Shaping a nanobody against a bacterial pyrophosphokinase

The target is 2-amino-4-hydroxy-6-hydroxymethyldihydropteridine pyrophosphokinase from Rhodobacterales: MSAIIGLGANLPSKAGVPKQTLCHALTLLESAEIEIKTTSHLYETPCFPAGAGPDYVNAVAMLSTVLSAVDLLSRLHRVEAEMGRERVSRWGQRTLDVDLLAYGEVIHPDLATFQHWLNLPMKEQSKRVPERLILPHPRIQDRAFVLVPLAEIAPDWRHPVLGRTAKQMRDDLEEAEVAQVKALERC

The starting binder is a 119-residue nanobody: QLQLVESGGGLVQPGGSLRLSCEASGSIDDINIMAWYRQAPGKQRELVAWIASEGITNYADSVKGRFTISRDNAKNTVYLQMNSLRPEDTAIYYCAAIFNGPFGRGAHWGKGTPVTVSS

Structure prediction before any mutation:
Amino acid sequence: MSAIIGLGANLPSKAGVPKQTLCHALTLLESAEIEIKTTSHLYETPCFPAGAGPDYVNAVAMLSTVLSAVDLLSRLHRVEAEMGRERVSRWGQRTLDVDLLAYGEVIHPDLATFQHWLNLPMKEQSKRVPERLILPHPRIQDRAFVLVPLAEIAPDWRHPVLGRTAKQMRDDLEEAEVAQVKALERC
Amino acid sequence: QLQLVESGGGLVQPGGSLRLSCEASGSIDDINIMAWYRQAPGKQRELVAWIASEGITNYADSVKGRFTISRDNAKNTVYLQMNSLRPEDTAIYYCAAIFNGPFGRGAHWGKGTPVTVSS
Repeated sequence: MSAIIGLGANLPSKAGVPKQTLCHALTLLESAEIEIKTTSHLYETPCFPAGAGPDYVNAVAMLSTVLSAVDLLSRLHRVEAEMGRERVSRWGQRTLDVDLLAYGEVIHPDLATFQHWLNLPMKEQSKRVPERLILPHPRIQDRAFVLVPLAEIAPDWRHPVLGRTAKQMRDDLEEAEVAQVKALERC
Repeated sequence: QLQLVESGGGLVQPGGSLRLSCEASGSIDDINIMAWYRQAPGKQRELVAWIASEGITNYADSVKGRFTISRDNAKNTVYLQMNSLRPEDTAIYYCAAIFNGPFGRGAHWGKGTPVTVSS
């Protein structure tokens, strides 16, 4: 099964600086059940509000896996935990985020639920987290720090609901937003 | 819902000190960083300091060496110790919870506590 994940970090971890954190996370994900097919460059991306913390390092990867979407998500959460993500404090520092962006052409749990999350008013988007896995990730089309690295490695990937390619969705973003996503090296 | 309540503001003479407190309550899932901002009349809100959970901190140049941000995780409280206060520190001080969730990056704001530095 083909899957797409997003990675992000802006604070140091036990593996080092954010660049080292993302690269180490990718090595932890490779297993008999998960093969990393392609990784994007690392990208430096702005925090929001401006100055509210260190800037992020983001990347996108394409995977091949025999795991179900739920089991893959559990594996991603295990990698986050191993990199020192604090879950015991509500104010805990998060040293790594790994998001499941897409799992084949799966729409989960169903189209109506996906469209509900897709259509949330902008004010609500940052305040609400679904209780269940939503696939594809409902914010892909709105996030330069996802679309720029995704369009690098999979420009022709087609969103199973929106019918638009990663390249098209990136091209729809404001040029100023895209310009803030600055390529670094690859792992 | 997340609520942030600031306290400790007031009137103080130049060279004086104040300690601001920000107590957080409610749901704060995906909170990454706590921060203090300030806004003087007619000016834009500006960062004063931020703190991550491991004591990693940052300060605006205008307050370095005078202000100290700290936190008490057991009390869900962040502090701003302000020393050697100057008239230009006069502002409303806001606590902010900075979050980066799967659905966005942003801030949740307190209501503010006023600080006046004047002779």

The site combines target loops around L11, F48, W91 and R143 with strands carrying Y56, N58, D97 and D99. All structures and binding effects here come from computational prediction, not laboratory measurement. Numbering is sequential along each chain, with no antibody scheme, and residues belong to the binder unless marked as the target's. Each candidate builds on the best design so far, and only improvements carry forward.

The first candidate is D29S, at a CDR1 aspartate with no steady target contact. This variant is predicted to bind worse. It has no reliable pose, so contacts cannot explain the loss.

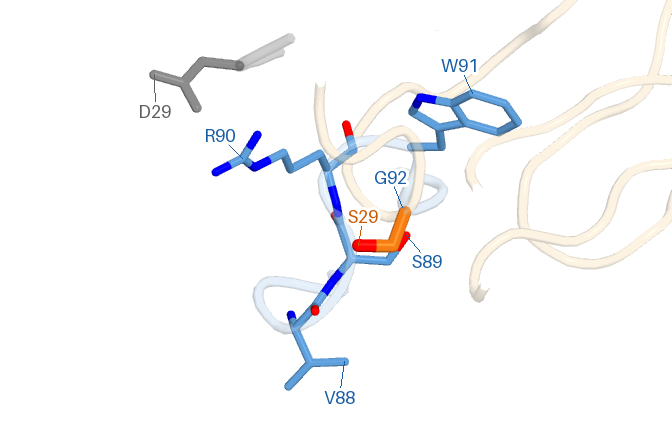
D29S is laid onto the earlier pose near target S89 and R90, with the old side chain gray, the new orange and target residues blue. These views use one predicted model apiece and draw its polar contacts as dashes; the text counts only contacts that most of the models share.

In G26K+D30E+W50Y+G104M, the original G26 hydrogen-bonds to target R90, D30 pairs with target R85 and R94, W50 covers target A52 to P54, and G104 grazes target R143. In silico, the set should lower affinity. The pose is uncertain, and no single swap can be blamed.

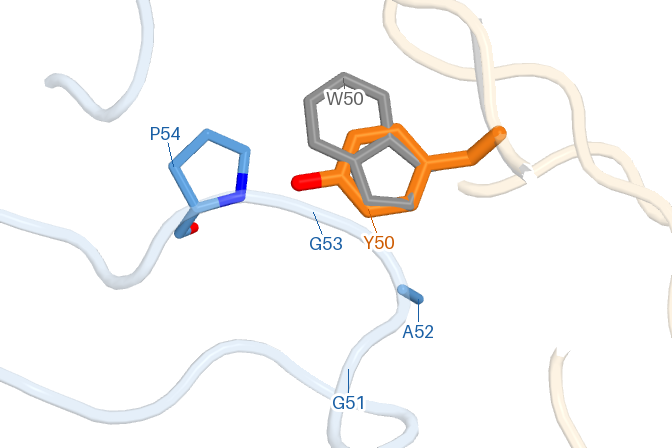
W50Y is laid onto the earlier pose beside target G51 to P54.

F103W enlarges a CDR3 ring resting on target P130, H137, P138 and R139. Against the best design so far, it is modelled as a roughly equivalent binder. Tryptophan reaches target W117 and V129 but leaves H137, apparently an even trade.

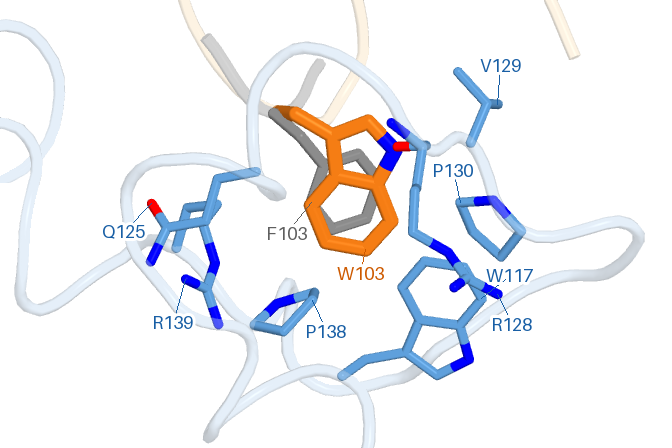
F103W is shown with target W117, V129, P130 and R139.

P102L+G104E replaces a CDR3 proline whose backbone bonds to target H137 and the glycine near target R143. In silico, this looks like an upgrade, and both swaps stay. L102 packs against target G6 and D99, while E104 only brushes the target. Leucine's reach toward the strands may help, though neither swap is tested alone.

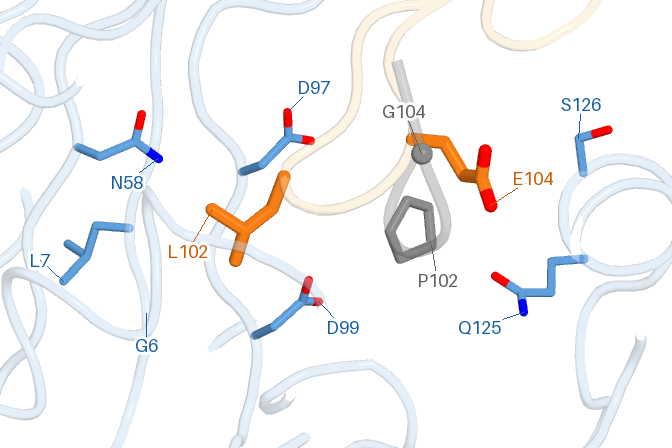
P102L+G104E is shown near target G6, D99 and S126, with the old binder laid onto the new pose.

G106S changes a CDR3 glycine that bonds backbone to backbone with target F48. The variant is predicted to bind better and is kept. Serine merely skims that residue, but N32 gains a hydrogen bond to target N10 and N100 meets target C47, so the benefit may be indirect.

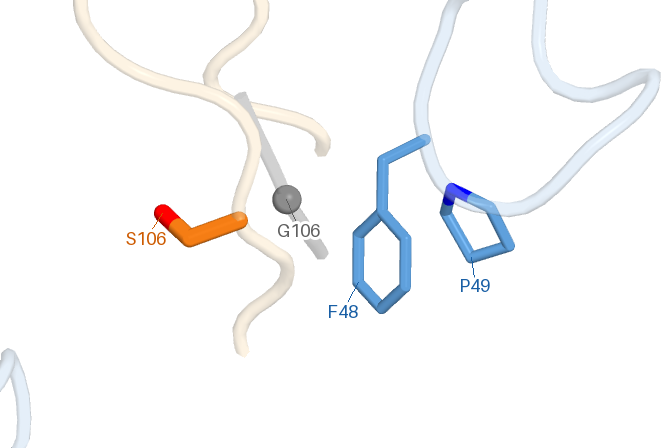
G106S appears beside target F48 and P49.

Next is E54G+I98V+G101R+L102P. E54 and G101 make only glancing contacts, I98 rests on target A52, and L102 lies against target G6, L7, D97 and D99. In silico, affinity should fall sharply. At position 102, only packing against target D97 survives. Proline cannot donate leucine's backbone hydrogen bond to that aspartate, one plausible cost among these swaps.

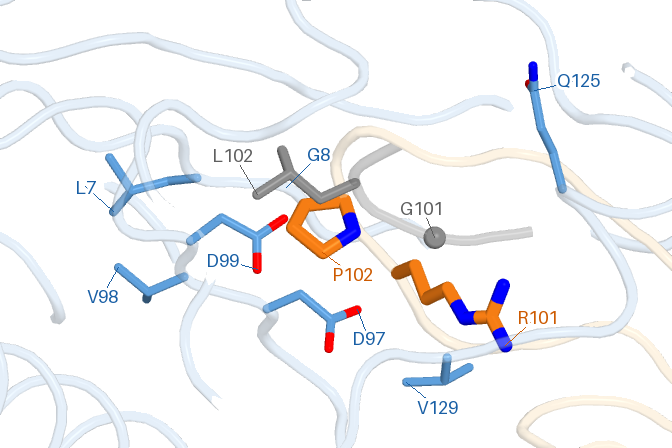
L102P and G101R are shown with target L7, D97 and D99.

N100S+G101L replaces the lightly engaged G101 and a CDR3 asparagine that sits against target C47 and Y56 and bonds to the target F48 backbone. The result is modelled as a weaker binder. Both new residues make only faint contact, suggesting that leucine does not repay the loss of asparagine's fit.

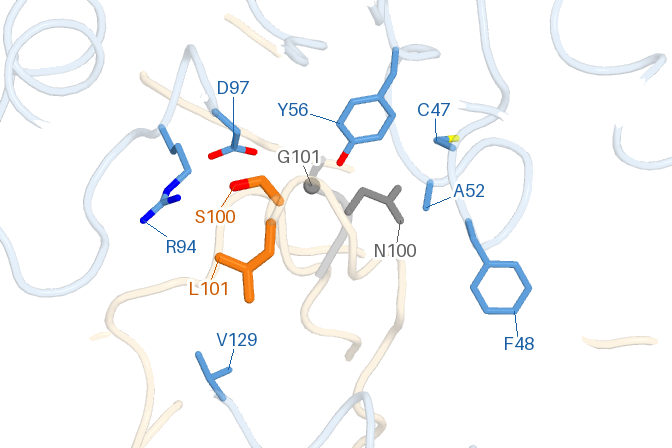
N100S+G101L is shown with target C47, F48, Y56 and D97.

D30G removes a CDR1 residue with a salt bridge and a backbone hydrogen bond to target R94. In silico, it looks like a wash. Glycine hardly engages that arginine, so these interactions may contribute little overall.

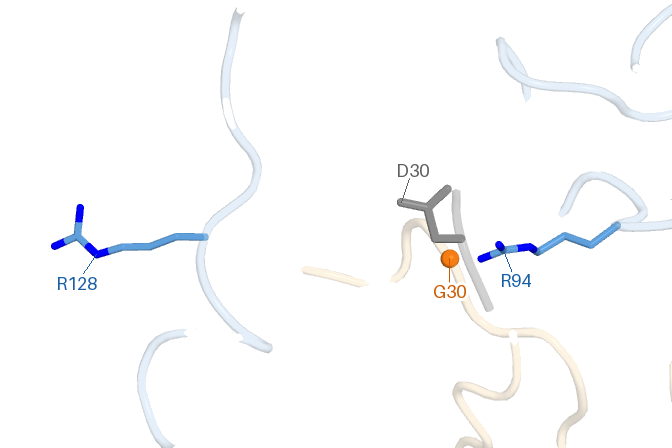
D30G appears near target R94 and R128.

G101N+R105G changes the same CDR3 glycine and an arginine that hydrogen-bonds to target T45, N58 and the P46 backbone while lying against target Y56 and F145. This variant is predicted to bind far worse. N101 adds little, and G105 only grazes target F48. Losing the arginine's network is the likely cause, though it is not isolated here.

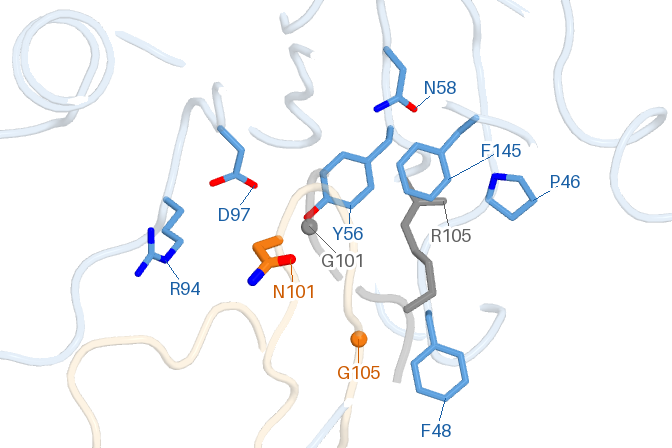
G101N+R105G is shown with target P46, Y56, N58 and F145.

I28R+R105N replaces that arginine along with a CDR1 isoleucine resting on target R90 and W91. In silico, the pair should greatly lower affinity. N105 meets target F48 but seems too short for the old hydrogen bonds. R28 gives up packing and brings positive charge near target R90, which may also hurt.

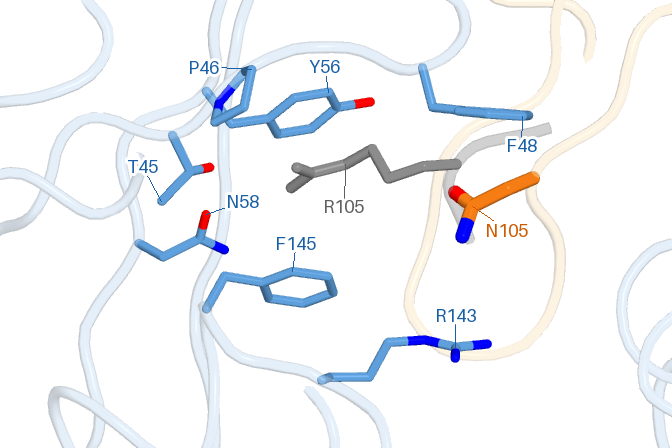
R105N appears with target T45, F48 and N58.

In D29Y+A52H+F103Y+R105I, the outgoing D29 now pairs with target R90, A52 touches target L11, F103 contacts target L101, H137, R139 and V146, and R105 holds its network. The candidate is modelled as a much weaker binder. The pose shifts, with Y103 moving toward target P130. I105 packs against target F48, R143 and F145, but such contact probably cannot replace arginine's hydrogen bonds.

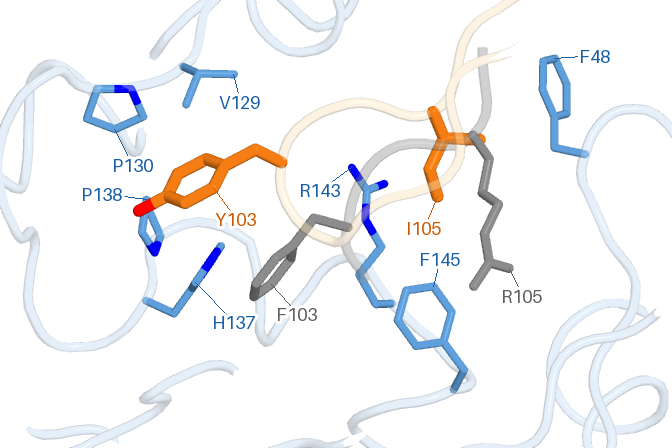
F103Y and R105I are shown near target F48, H137 and F145, with the old binder laid onto the new pose.

A107V enlarges a CDR3 alanine resting on target P49. In silico, binding looks about the same. Valine keeps that contact while the pose shifts, and gains and losses elsewhere may cancel.

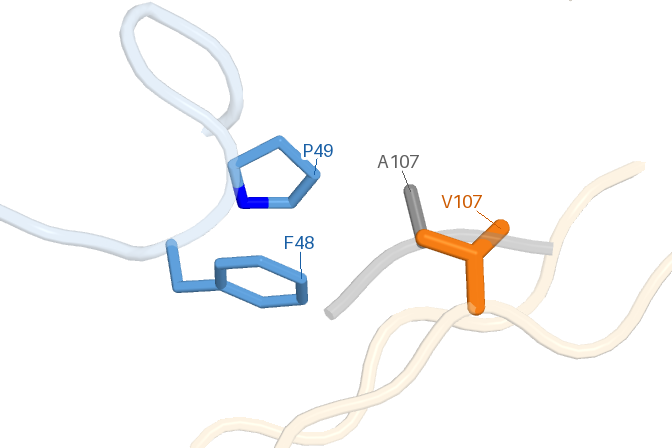
A107V appears beside target F48 and P49.

S27W puts a large ring at a CDR1 position without a steady partner. The variant is predicted to bind about as well as before. Tryptophan only brushes target R90, so its bulk seems to go unused.

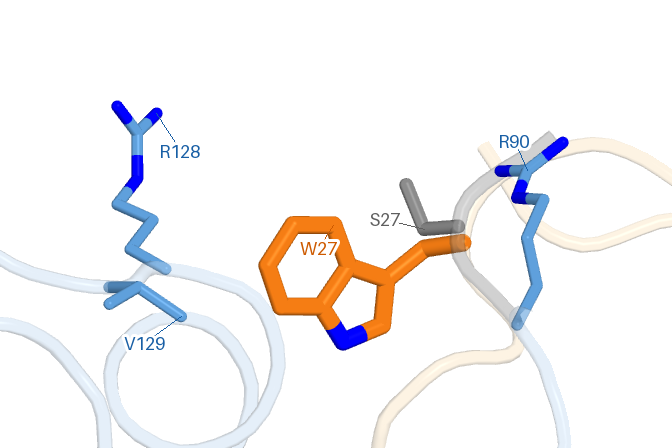
S27W is shown with target R90, R128 and V129.

S53G+N100S removes a CDR2 serine bonded to target Q93 and the asparagine bridging target F48 and Y56. In silico, this should lower affinity. Glycine loses the serine's bond. S100 hydrogen-bonds to target Y56 and D97 this time, but again lets go of target C47 and F48, a possible weakness of both candidates containing it.

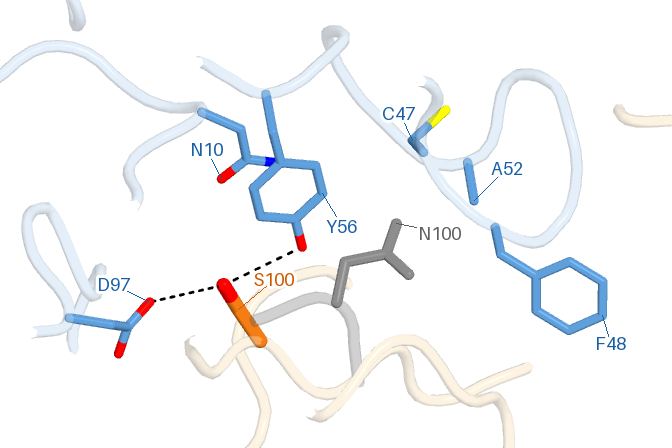
N100S appears with target C47, F48, Y56 and D97.

D30E+N32T+I33L+I56F alters the partners of target R94 (D30), N10 (N32) and P12 (I56), plus the loosely engaged I33. It is modelled as a weaker binder. F56 spreads across target L11, P12 and P54, but E30 loses the salt bridge and T32 the hydrogen bond. Since D30G is tolerated, the other swaps may matter more.

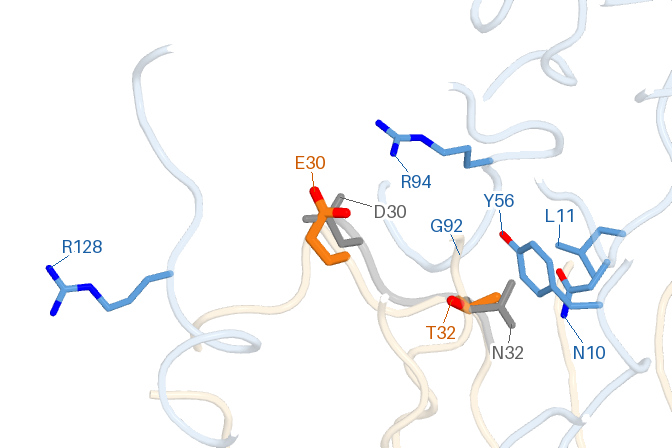
D30E and N32T are shown with target N10, L11 and R94.

In D29S+E54G+I56L+F103W, the outgoing D29 pairs with target R90, E54 skims target Q93, I56 touches target P12, and F103 sits among target L101, H137, R139 and V146. In silico, this looks like an upgrade, and the whole set stays. S29 rests on target S89, G54 remains marginal, and L56 keeps its contact. W103 retains the old packing, adds target I140, and hydrogen-bonds to target D99 and H137.

Alone on the starting design, D29S is predicted to hurt and F103W to change little. The intervening CDR3 swaps may seat the ring where tryptophan's size and polar NH become useful, but the gain can only be credited to the group.

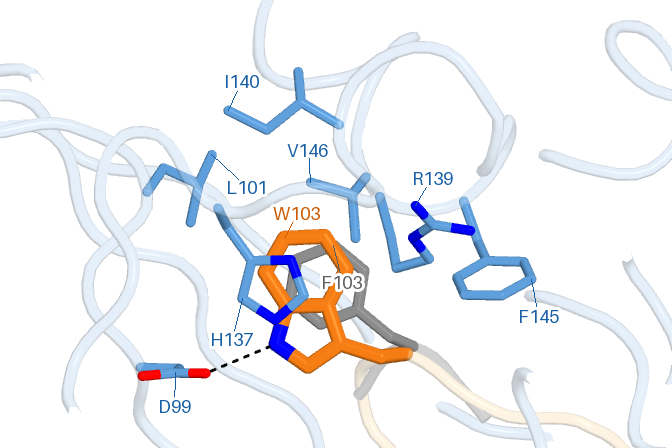
F103W is shown with target D99, L101, H137 and I140.

R105T changes only the arginine that engages target T45, P46, Y56, N58 and F145. The variant is predicted to bind far worse, and no dependable pose emerges. This isolates position 105, where glycine, asparagine, isoleucine and threonine all lack the reach, charge and multiple hydrogen-bond donors that probably suit the site.

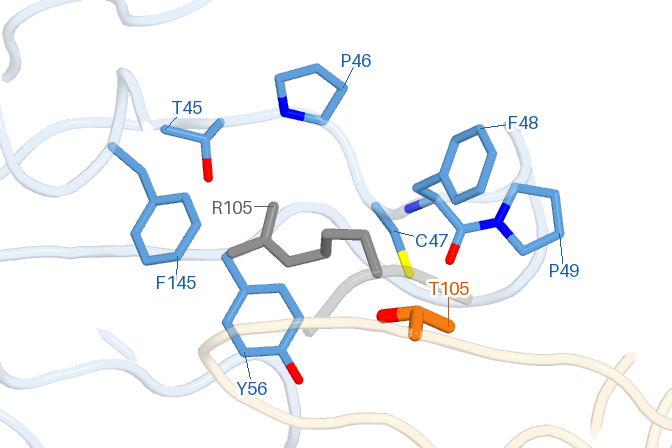
R105T appears with target T45, P46, Y56 and F145.

The best design overall carries D29S+E54G+I56L+P102L+F103W+G104E+G106S and is predicted to bind far better than the start, with a confidently modelled interface: QLQLVESGGGLVQPGGSLRLSCEASGSISDINIMAWYRQAPGKQRELVAWIASGGLTNYADSVKGRFTISRDNAKNTVYLQMNSLRPEDTAIYYCAAIFNGLWERSAHWGKGTPVTVSS

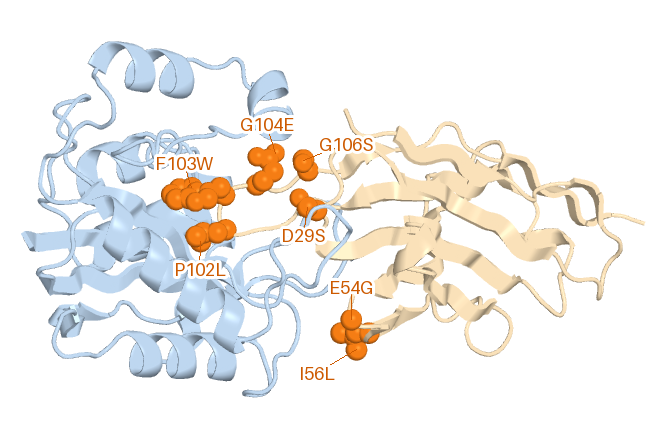
The final complex shows the target in pale blue, the binder in pale orange and the changed side chains as orange spheres.

The predictions favor an interface built around CDR3. The clearest preference is arginine at 105, bonding to target T45, P46 and N58 beside aromatic rings. With less certainty, since the swaps come in groups, they favor asparagine at 100 against target C47 and Y56, leucine at 102 on the strands, and tryptophan at 103 reaching target D99 and H137. Serine is preferred to glycine at 106, and E104 ends up in a salt bridge with target R143.

Around this core, the final model places hydrophobic I31 and M34 on target W91, W50 and L56 on the target L11 and P12 loop, and polar N32 on target N10. The predictions argue against replacing R105, and more tentatively against shortening N100 or restoring proline at 102. Extra bulk at 27 or 107 brings no expected gain.